The site on this ferredoxin from Actinomycetes posed a problem of solvation. Its loops and short strands carried many carboxylates, which are costly to strip of water, beside a small nonpolar patch on a helix. An antibody Fv had to cover both kinds of surface.

Target: MTVGVRVHVDADICEEHGQCVFAAPDIFDLGDDGLTYAIQVDDTREPEVLAAQSACPVQAIKLTRVGASGM

Starting Fv: VH: QVQLVQSGAEVKKPGASVKVSCKASGYVSDENPQSWVRQAPGQGIEWMGWIRPSSGYTNYAQKVQGRVTMTTDRSTSTAYMDLRSLRSDDTAVYYCARVITIGNGSPKERKSMKVWGQGTTVTVSS VL: DVVMTQSPLSLPVTLGQPASISCRSSQSGIKLGGIDLLNWFQQRPGQSPRRLIYKASNRDSGVPDRFSGSGSGTDFTLKISRVEAEDVGFYYCMQKLRKTPTFGGGTKVEIK

Backbone model:
Amino acid sequence: MTVGVRVHVDADICEEHGQCVFAAPDIFDLGDDGLTYAIQVDDTREPEVLAAQSACPVQAIKLTRVGASGM
Amino acid sequence: QVQLVQSGAEVKKPGASVKVSCKASGYVSDENPQSWVRQAPGQGIEWMGWIRPSSGYTNYAQKVQGRVTMTTDRSTSTAYMDLRSLRSDDTAVYYCARVITIGNGSPKERKSMKVWGQGTTVTVSS
Amino acid sequence: DVVMTQSPLSLPVTLGQPASISCRSSQSGIKLGGIDLLNWFQQRPGQSPRRLIYKASNRDSGVPDRFSGSGSGTDFTLKISRVEAEDVGFYYCMQKLRKTPTFGGGTKVEIK
């Protein structure tokens, strides 16, 4: 029972290849200050964040499914 | 609005060390790198390295690897660059820089801005 | 190692006329599976650098629209549509590739 997906990128492991931005440009962005991203997305966006995770050549993206919560 | 204020000019002899400070006035994210560059008289800009304050992770230019240490004090929002074993060709203006995010919301709605310190002149002479 | 080559090294321009500065990188972020993190900086005499353009074509906040960036891959251009007296100074390109920035050698813009 998933209502969303929490997104975490380990900024020290990330080599800023930018493949996650190509896969999910509305969720990830890359600039001078490194990678920025939405820390949680709803479950309808799970395919996008999974694609971004798979595209990362150094496996810096961790996804955690979150259940229904009051907050 | 964010300003970066650097420590004052330094005159050093070869073999000495210098520690330049860079204090942020205003909010900056500790997840974004604090960068250092330098510019020798009449020369272009040379990148020296950056540090991510939240983790302490550093990336140094190969030319200064082994002679430079970058640190931060997060409680005072101050970054430091310590350059050791100074040589005359280390004479330069040293700048700190930081990218800040402007606005709220999704990554697409946020804008960025690069902010620079005023520069610190380091003169290395015998 | 990335090498950034700017041309010309010196660019005398007439007020009100366009100016164009080229920057070539030895490595493409796109070919390495990345994004073109190509920036342009202006440094007026006696001042700190100022970022004009990021990601090849985006103007930084407060940068006049007479400045524009273009290009992709390894070849990039900064254009000034109508040069003003305040545009005198040095212009640097910089590519960030895998967390490491590399500056070009600079282009001096001066009024002839």
């Amino acid at each position: 029972m998933t209502v969303g997906v929490r997104v975490h990128v380990d900024a020290d492991i990330c080599e800023e290849h930018g493949q996650c931005v190509f896969a999910a440009p509305d969720i990830f962005d890359l600039g001078d200050d490194g990678l920025t991203y939405a820390i949680q997305v709803d479950d309808t966006r799970e395919p996008e964040v999974l694609a971004a995770q798979s595209a990362c050549p150094v496996q810096a993206i961790k996804l955690t499914r979150v259940g229904a919560s009051g907050m | 609005q964010v300003q970066l204020v650097q420590s004052g000019a330094e005159v050093k002899k070869p073999g000495a060390s210098v520690k330049v400070s860079c204090k942020a006035s205003g909010y900056v994210s500790d997840e974004n790198p604090q960068s250092w560059v330098r510019q020798a008289p009449g020369q272009g800009i040379e990148w020296m390295g950056w540090i991510r304050p939240s983790s302490g992770y550093t990336n140094y230019a190969q030319k200064v690897q082994g002679r430079v240490t970058m640190t931060t004090d997060r409680s005072t929002s101050t970054a430091y660059m310590d350059l050791r074993s100074l040589r005359s060709d280390d004479t330069a203006v040293y700048y700190c820089a930081r990218v800040i995010t402007i606005g709220n919301g999704s990554p697409k709605e946020r804008k960025s801005m690069k902010v620079w310190g005023q520069g610190t002149t380091v003169t290395v002479s015998s | 190692d990335v090498v950034m080559t700017q041309s010309p090294l010196s660019l005398p321009v007439t007020l009100g006329q366009p100016a164009s500065i080229s920057c070539r990188s030895s490595q493409s972020g796109i070919k390495l599976g990345g994004i073109d993190l190509l920036n342009w900086f202006q440094q007026r005499p006696g001042q700190s650098p100022r970022r004009l353009i990021y990601k090849a074509s985006n103007r930084d906040s407060g940068v006049p629209d007479r400045f524009s960036g273009s290009g992709s891959g390894t070849d990039f251009t900064l254009k000034i549509s109508r040069v003003e007296a305040e545009d005198v100074g040095f212009y640097y390109c910089m590519q960030k590739l895998r967390k490491t920035p590399t500056f070009g050698g600079g282009t001096k813009v001066e009024i002839k």

All structures and binding outcomes described here were computed, and none was measured. Numbering is sequential along each chain, without an antibody numbering scheme. Binder residues carry the prefix VH or VL, and unprefixed residues belong to the target. Each variant was compared with the parent, the best design up to that round.

## Round 1: VH R52M

VH R52, in CDR-H2, lay against target A11 and formed a salt bridge with D12. The R52M variant's predicted engagement with the target faded. No reliable pose emerged, but methionine, although long and flexible, could not have replaced the charge pairing with D12.

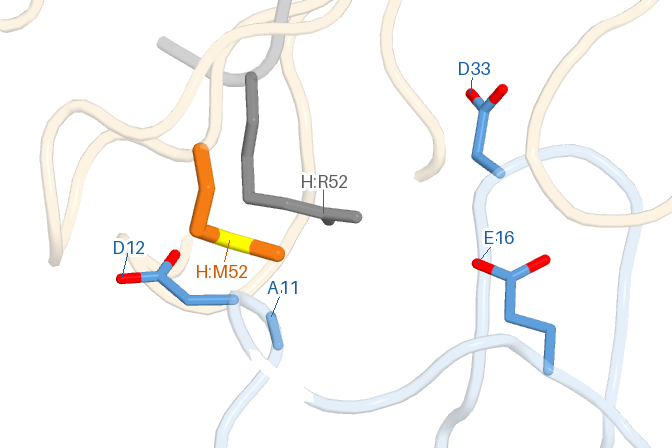
VH R52M near A11, D12, E16 and D33, with the old side chain gray, the new one orange and target residues blue. In every panel, a dashed line is a polar contact in that particular model; only those that persist from model to model count as bonds in the text.

## Round 2: VL K99Y

VL K99, in CDR-L3, hydrogen-bonded to the backbone of A11, D12 and C14 and rested against E15 and E16. When K99Y was examined, predicted binding was diminished. The variant could not be placed with confidence. A lysine ammonium group can serve several carbonyls at once, which a tyrosine probably could not imitate.

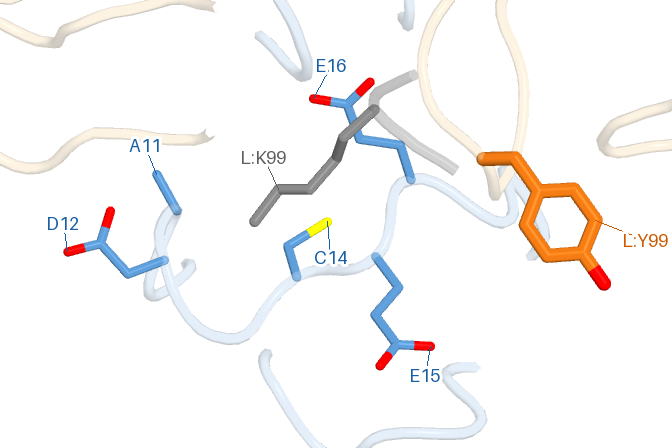
VL K99Y beside target A11, D12, C14, E15 and E16.

## Round 3: VL G33D

VL G33, in CDR-L1, only grazed H17, G18, Q19 and F22. Variant G33D, assessed against the target, gave a large loss in predicted affinity. Its pose was uncertain. A carboxylate was plausibly ill suited to a close approach to the partly nonpolar helix of an already acidic protein.

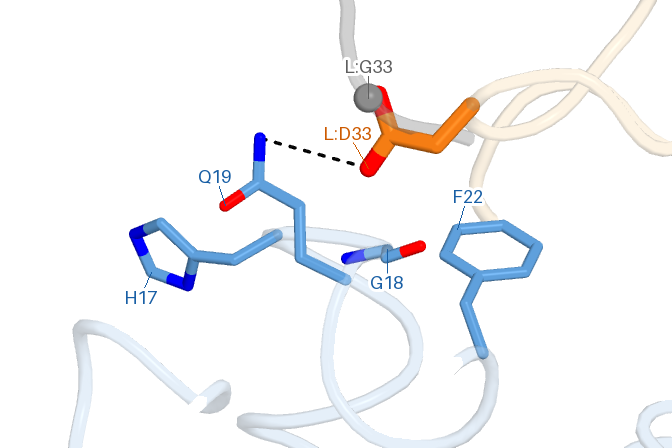
VL G33D with target H17, G18, Q19 and F22.

## Round 4: VH K114E

VH K114, in CDR-H3, formed a salt bridge with target D32. The K114E variant showed poorer predicted binding. No dependable pose was obtained, but the charge reversal presumably turned attraction to D32 into repulsion.

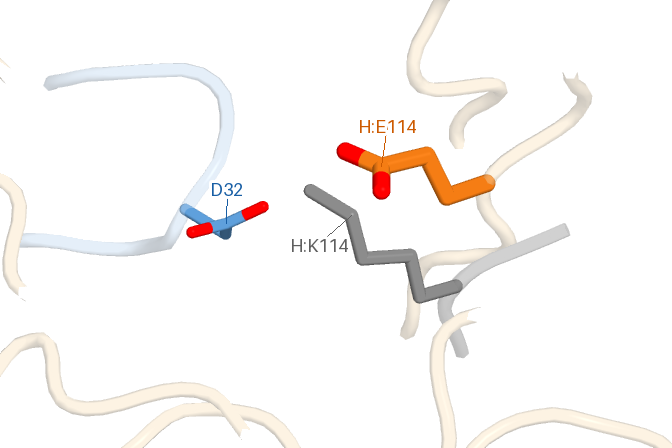
VH K114E and target D32.

## Round 5: VH S29D

VH S29, in CDR-H1, had no persistent contact with the target. The S29D variant's engagement was predicted to remain about steady, and the parent was retained. The aspartate also stayed clear of the target, although VL I35 lost contact with L30. Negative charge appeared tolerable at this distance from the site.

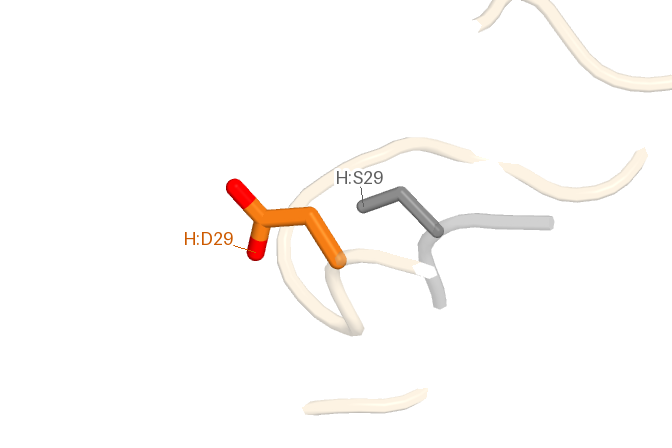
VH S29D, with no target residue close enough to be drawn.

## Round 6: VL G33A

The substitution G33A replaced the same VL glycine that skimmed H17, G18, Q19 and F22. Modelled binding was enhanced, and this variant became the parent.

The new methyl group packed against V21. Nearby, VL I30 reached H17 and VL L32 reached F22, while VH T101 gained a hydrogen bond to D33 and VH K114 lost its salt bridge to D32. Unlike aspartate, alanine offered a small nonpolar surface to the helix, and it may also have steadied the loop.

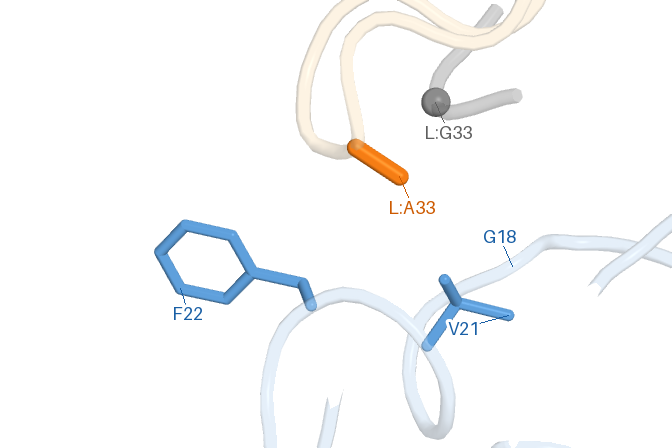
VL G33A beside target G18, V21 and F22.

## Round 7: VL P101L

VL P101, in CDR-L3, made no lasting target contact. Variant P101L registered a loss in computed affinity. Leucine made no lasting contact either. VL K96 gained a hydrogen bond to the G31 backbone, but VL I30 and VL L32 came away from H17 and F22. The proline may have helped indirectly by shaping the light-chain loops.

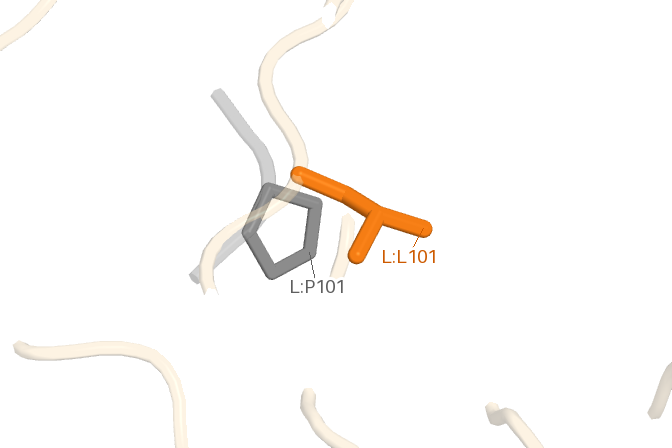
VL P101L, with no target residue within drawing range.

## Round 8: VH S112T

VH S112, in CDR-H3, did not consistently touch the target. The S112T variant showed better predicted binding and was carried forward.

Threonine packed against D33, and VH R110 gained a salt bridge to that aspartate. In exchange, VH P33 left D33 and VH P107 left I27 and F28. The added methyl group probably settled CDR-H3 into a closer fit around D33.

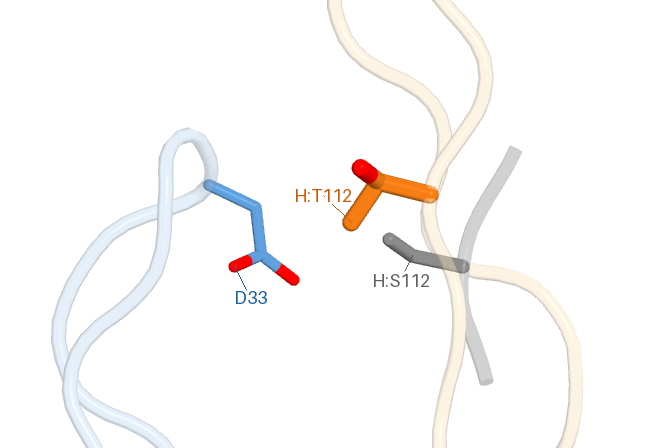
VH S112T next to target D33.

## Round 9: VH Y57K

VH Y57, in CDR-H2, rested against target D12. The Y57K variant's predicted engagement intensified, making it the new parent.

Lysine also packed against D12, without a detected salt bridge. VL K96 gained a hydrogen bond to the G31 backbone, and VL K99 lost its bond to the D12 backbone. The benefit may have come from general electrostatic attraction to this acidic loop.

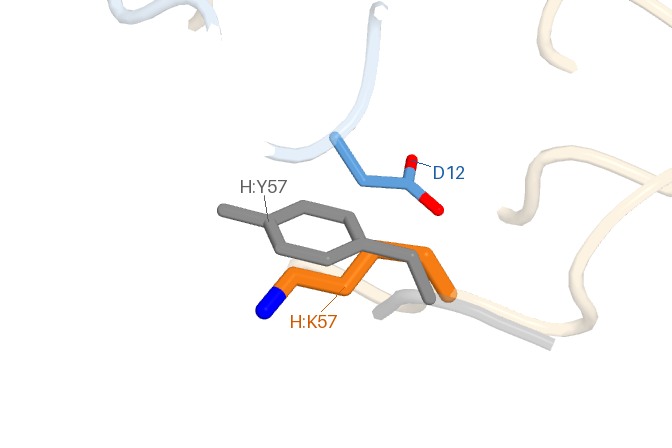
VH Y57K next to target D12.

## Round 10: VL L32A

VL L32, in CDR-L1, packed against target F22. With L32A, computed binding was diminished. Alanine merely brushed H17, Q19 and F22, suggesting that a larger nonpolar side chain was needed to cover the aromatic ring.

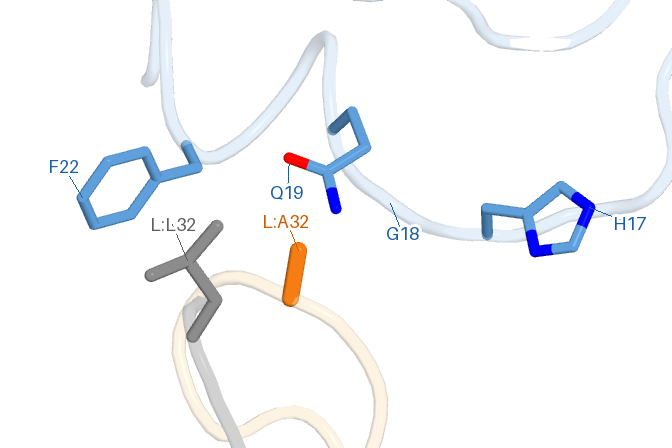
VL L32A with target H17, G18, Q19 and F22.

## Round 11: VL K31S

VL K31, in CDR-L1, had no stable target contact. Variant K31S returned a large loss in predicted affinity.

Serine lightly touched H17 and L30, VL L32 gained contact with Q19, and VH P33 returned to D33. However, VH R110 lost its salt bridges to D29 and D33, and VH V99 left D32. Local contacts did not explain the size of the effect, which may have reflected lost long-range attraction or a shifted pose.

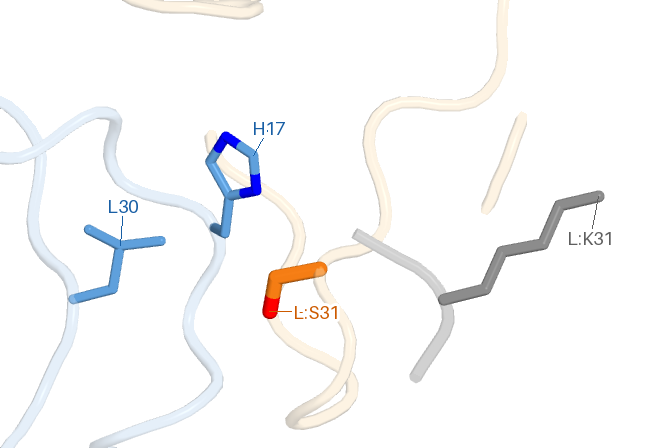
VL K31S near target H17 and L30.

## Round 12: VH R110S

VH R110, in CDR-H3, formed salt bridges with D29 and D33, hydrogen-bonded to T36 and lay against D29 and T36. The R110S variant showed much poorer modelled binding.

Serine kept no steady contact. VH V99 also left D32, VH T112 left D33, and VL K96 lost its bond to G31. Arginine's reach and broad cationic head had probably held both sides of this acidic turn.

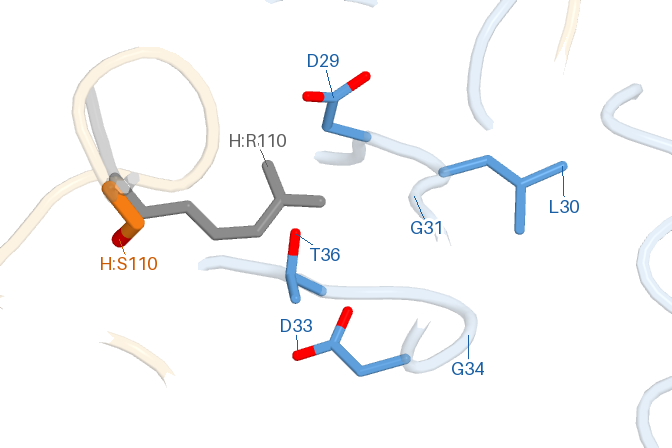
VH R110S with target D29, L30, G31, D33, G34 and T36.

## Round 13: VH V99W

VH V99, in CDR-H3, packed against D32 and D33. The V99W variant's predicted engagement faded sharply. Tryptophan touched the same aspartates, but VH R110 lost its salt bridges and VH P107 left T36. The bulky indole probably displaced the rest of the loop.

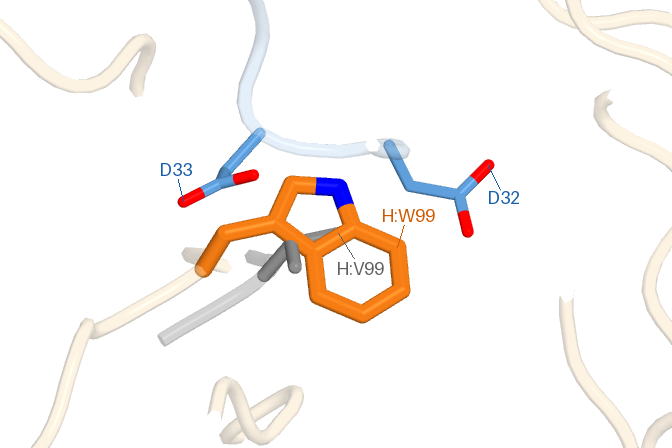
VH V99W beside target D32 and D33.

## Round 14: VH S55G

VH S55, in CDR-H2, hydrogen-bonded to target D12. When S55G was examined, predicted binding was greatly diminished. Glycine made no steady contact, and the distant contacts of VH P107 with T36 and of VH R110 with D29 and D33 also lapsed. The serine hydroxyl may have helped to fix the orientation of the whole Fv.

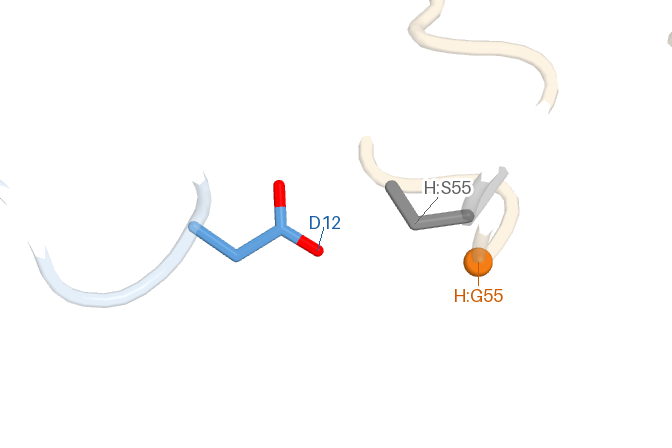
VH S55G and target D12.

## Round 15: VL L32N

The substitution L32N replaced the VL leucine that lay against F22. The variant gave a loss in computed affinity.

Asparagine packed against L30 instead, while VL A33 gained a backbone-to-backbone hydrogen bond with H17 and contacts with G18 and Q19. VH R110 lost its salt bridge to D29, and VH T112 left D33. As with alanine, the new residue apparently failed to replace leucine's nonpolar cover of F22.

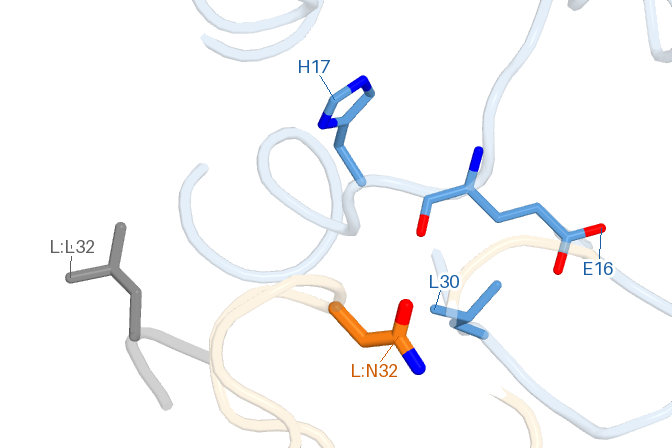
VL L32N near target E16, H17 and L30.

## Round 16: VL K55N

VL K55, in CDR-L2, formed a salt bridge with D29 and a hydrogen bond to the L30 backbone. The K55N variant showed far poorer predicted binding. Its pose could not be established, but asparagine, shorter and neutral, was unlikely to fill both roles.

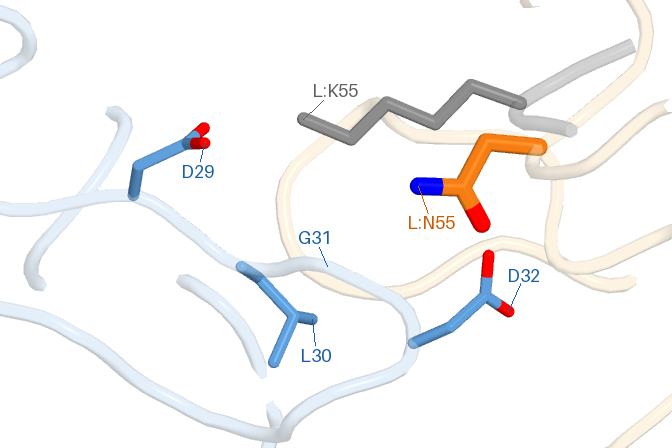
VL K55N with target D29, L30, G31 and D32.

## The final design and the site's preferences

The best design was the parent from round 9, carrying VL G33A + VH S112T + VH Y57K. Its predicted binding was far better than that of the starting Fv, and its interface was modelled with moderate confidence.

Final Fv: VH: QVQLVQSGAEVKKPGASVKVSCKASGYVSDENPQSWVRQAPGQGIEWMGWIRPSSGKTNYAQKVQGRVTMTTDRSTSTAYMDLRSLRSDDTAVYYCARVITIGNGSPKERKTMKVWGQGTTVTVSS VL: DVVMTQSPLSLPVTLGQPASISCRSSQSGIKLAGIDLLNWFQQRPGQSPRRLIYKASNRDSGVPDRFSGSGSGTDFTLKISRVEAEDVGFYYCMQKLRKTPTFGGGTKVEIK

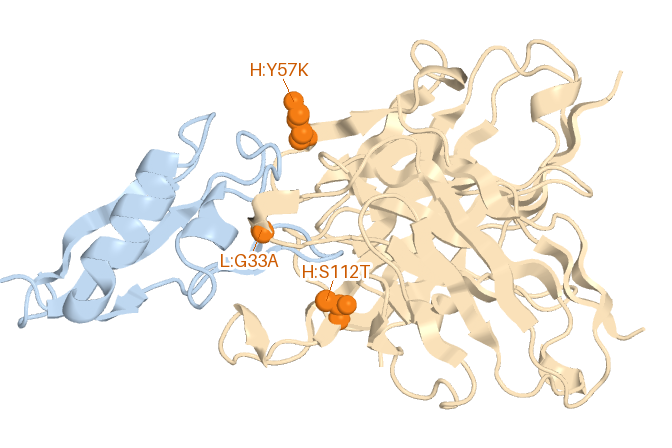
The final complex, with the target pale blue, the binder pale orange and side chains that differ from the start as orange spheres.

The predictions favored long cationic side chains and hydrogen-bond donors over the acidic surface. VH R52, VH S55 and VH K57 surrounded D12, VL K99 met the neighbouring backbone, and VH R110 and VL K55 held the turn from D29 to D33. VL R51, VL K96 and VH K108 paired with D32, E16 and D26, respectively, but were not varied.

Packing positions favored modest sizes: alanine at VL 33 against V21, leucine at VL 32 against F22, and valine at VH 99 and threonine at VH 112 against D33. The predictions disfavored carboxylates close to the site, removal of the tested cations or the VH S55 hydroxyl, bulk at VH 99, and small or polar residues at VL 32. They also favored keeping VL K31 and VL P101, although neither steadily touched the target.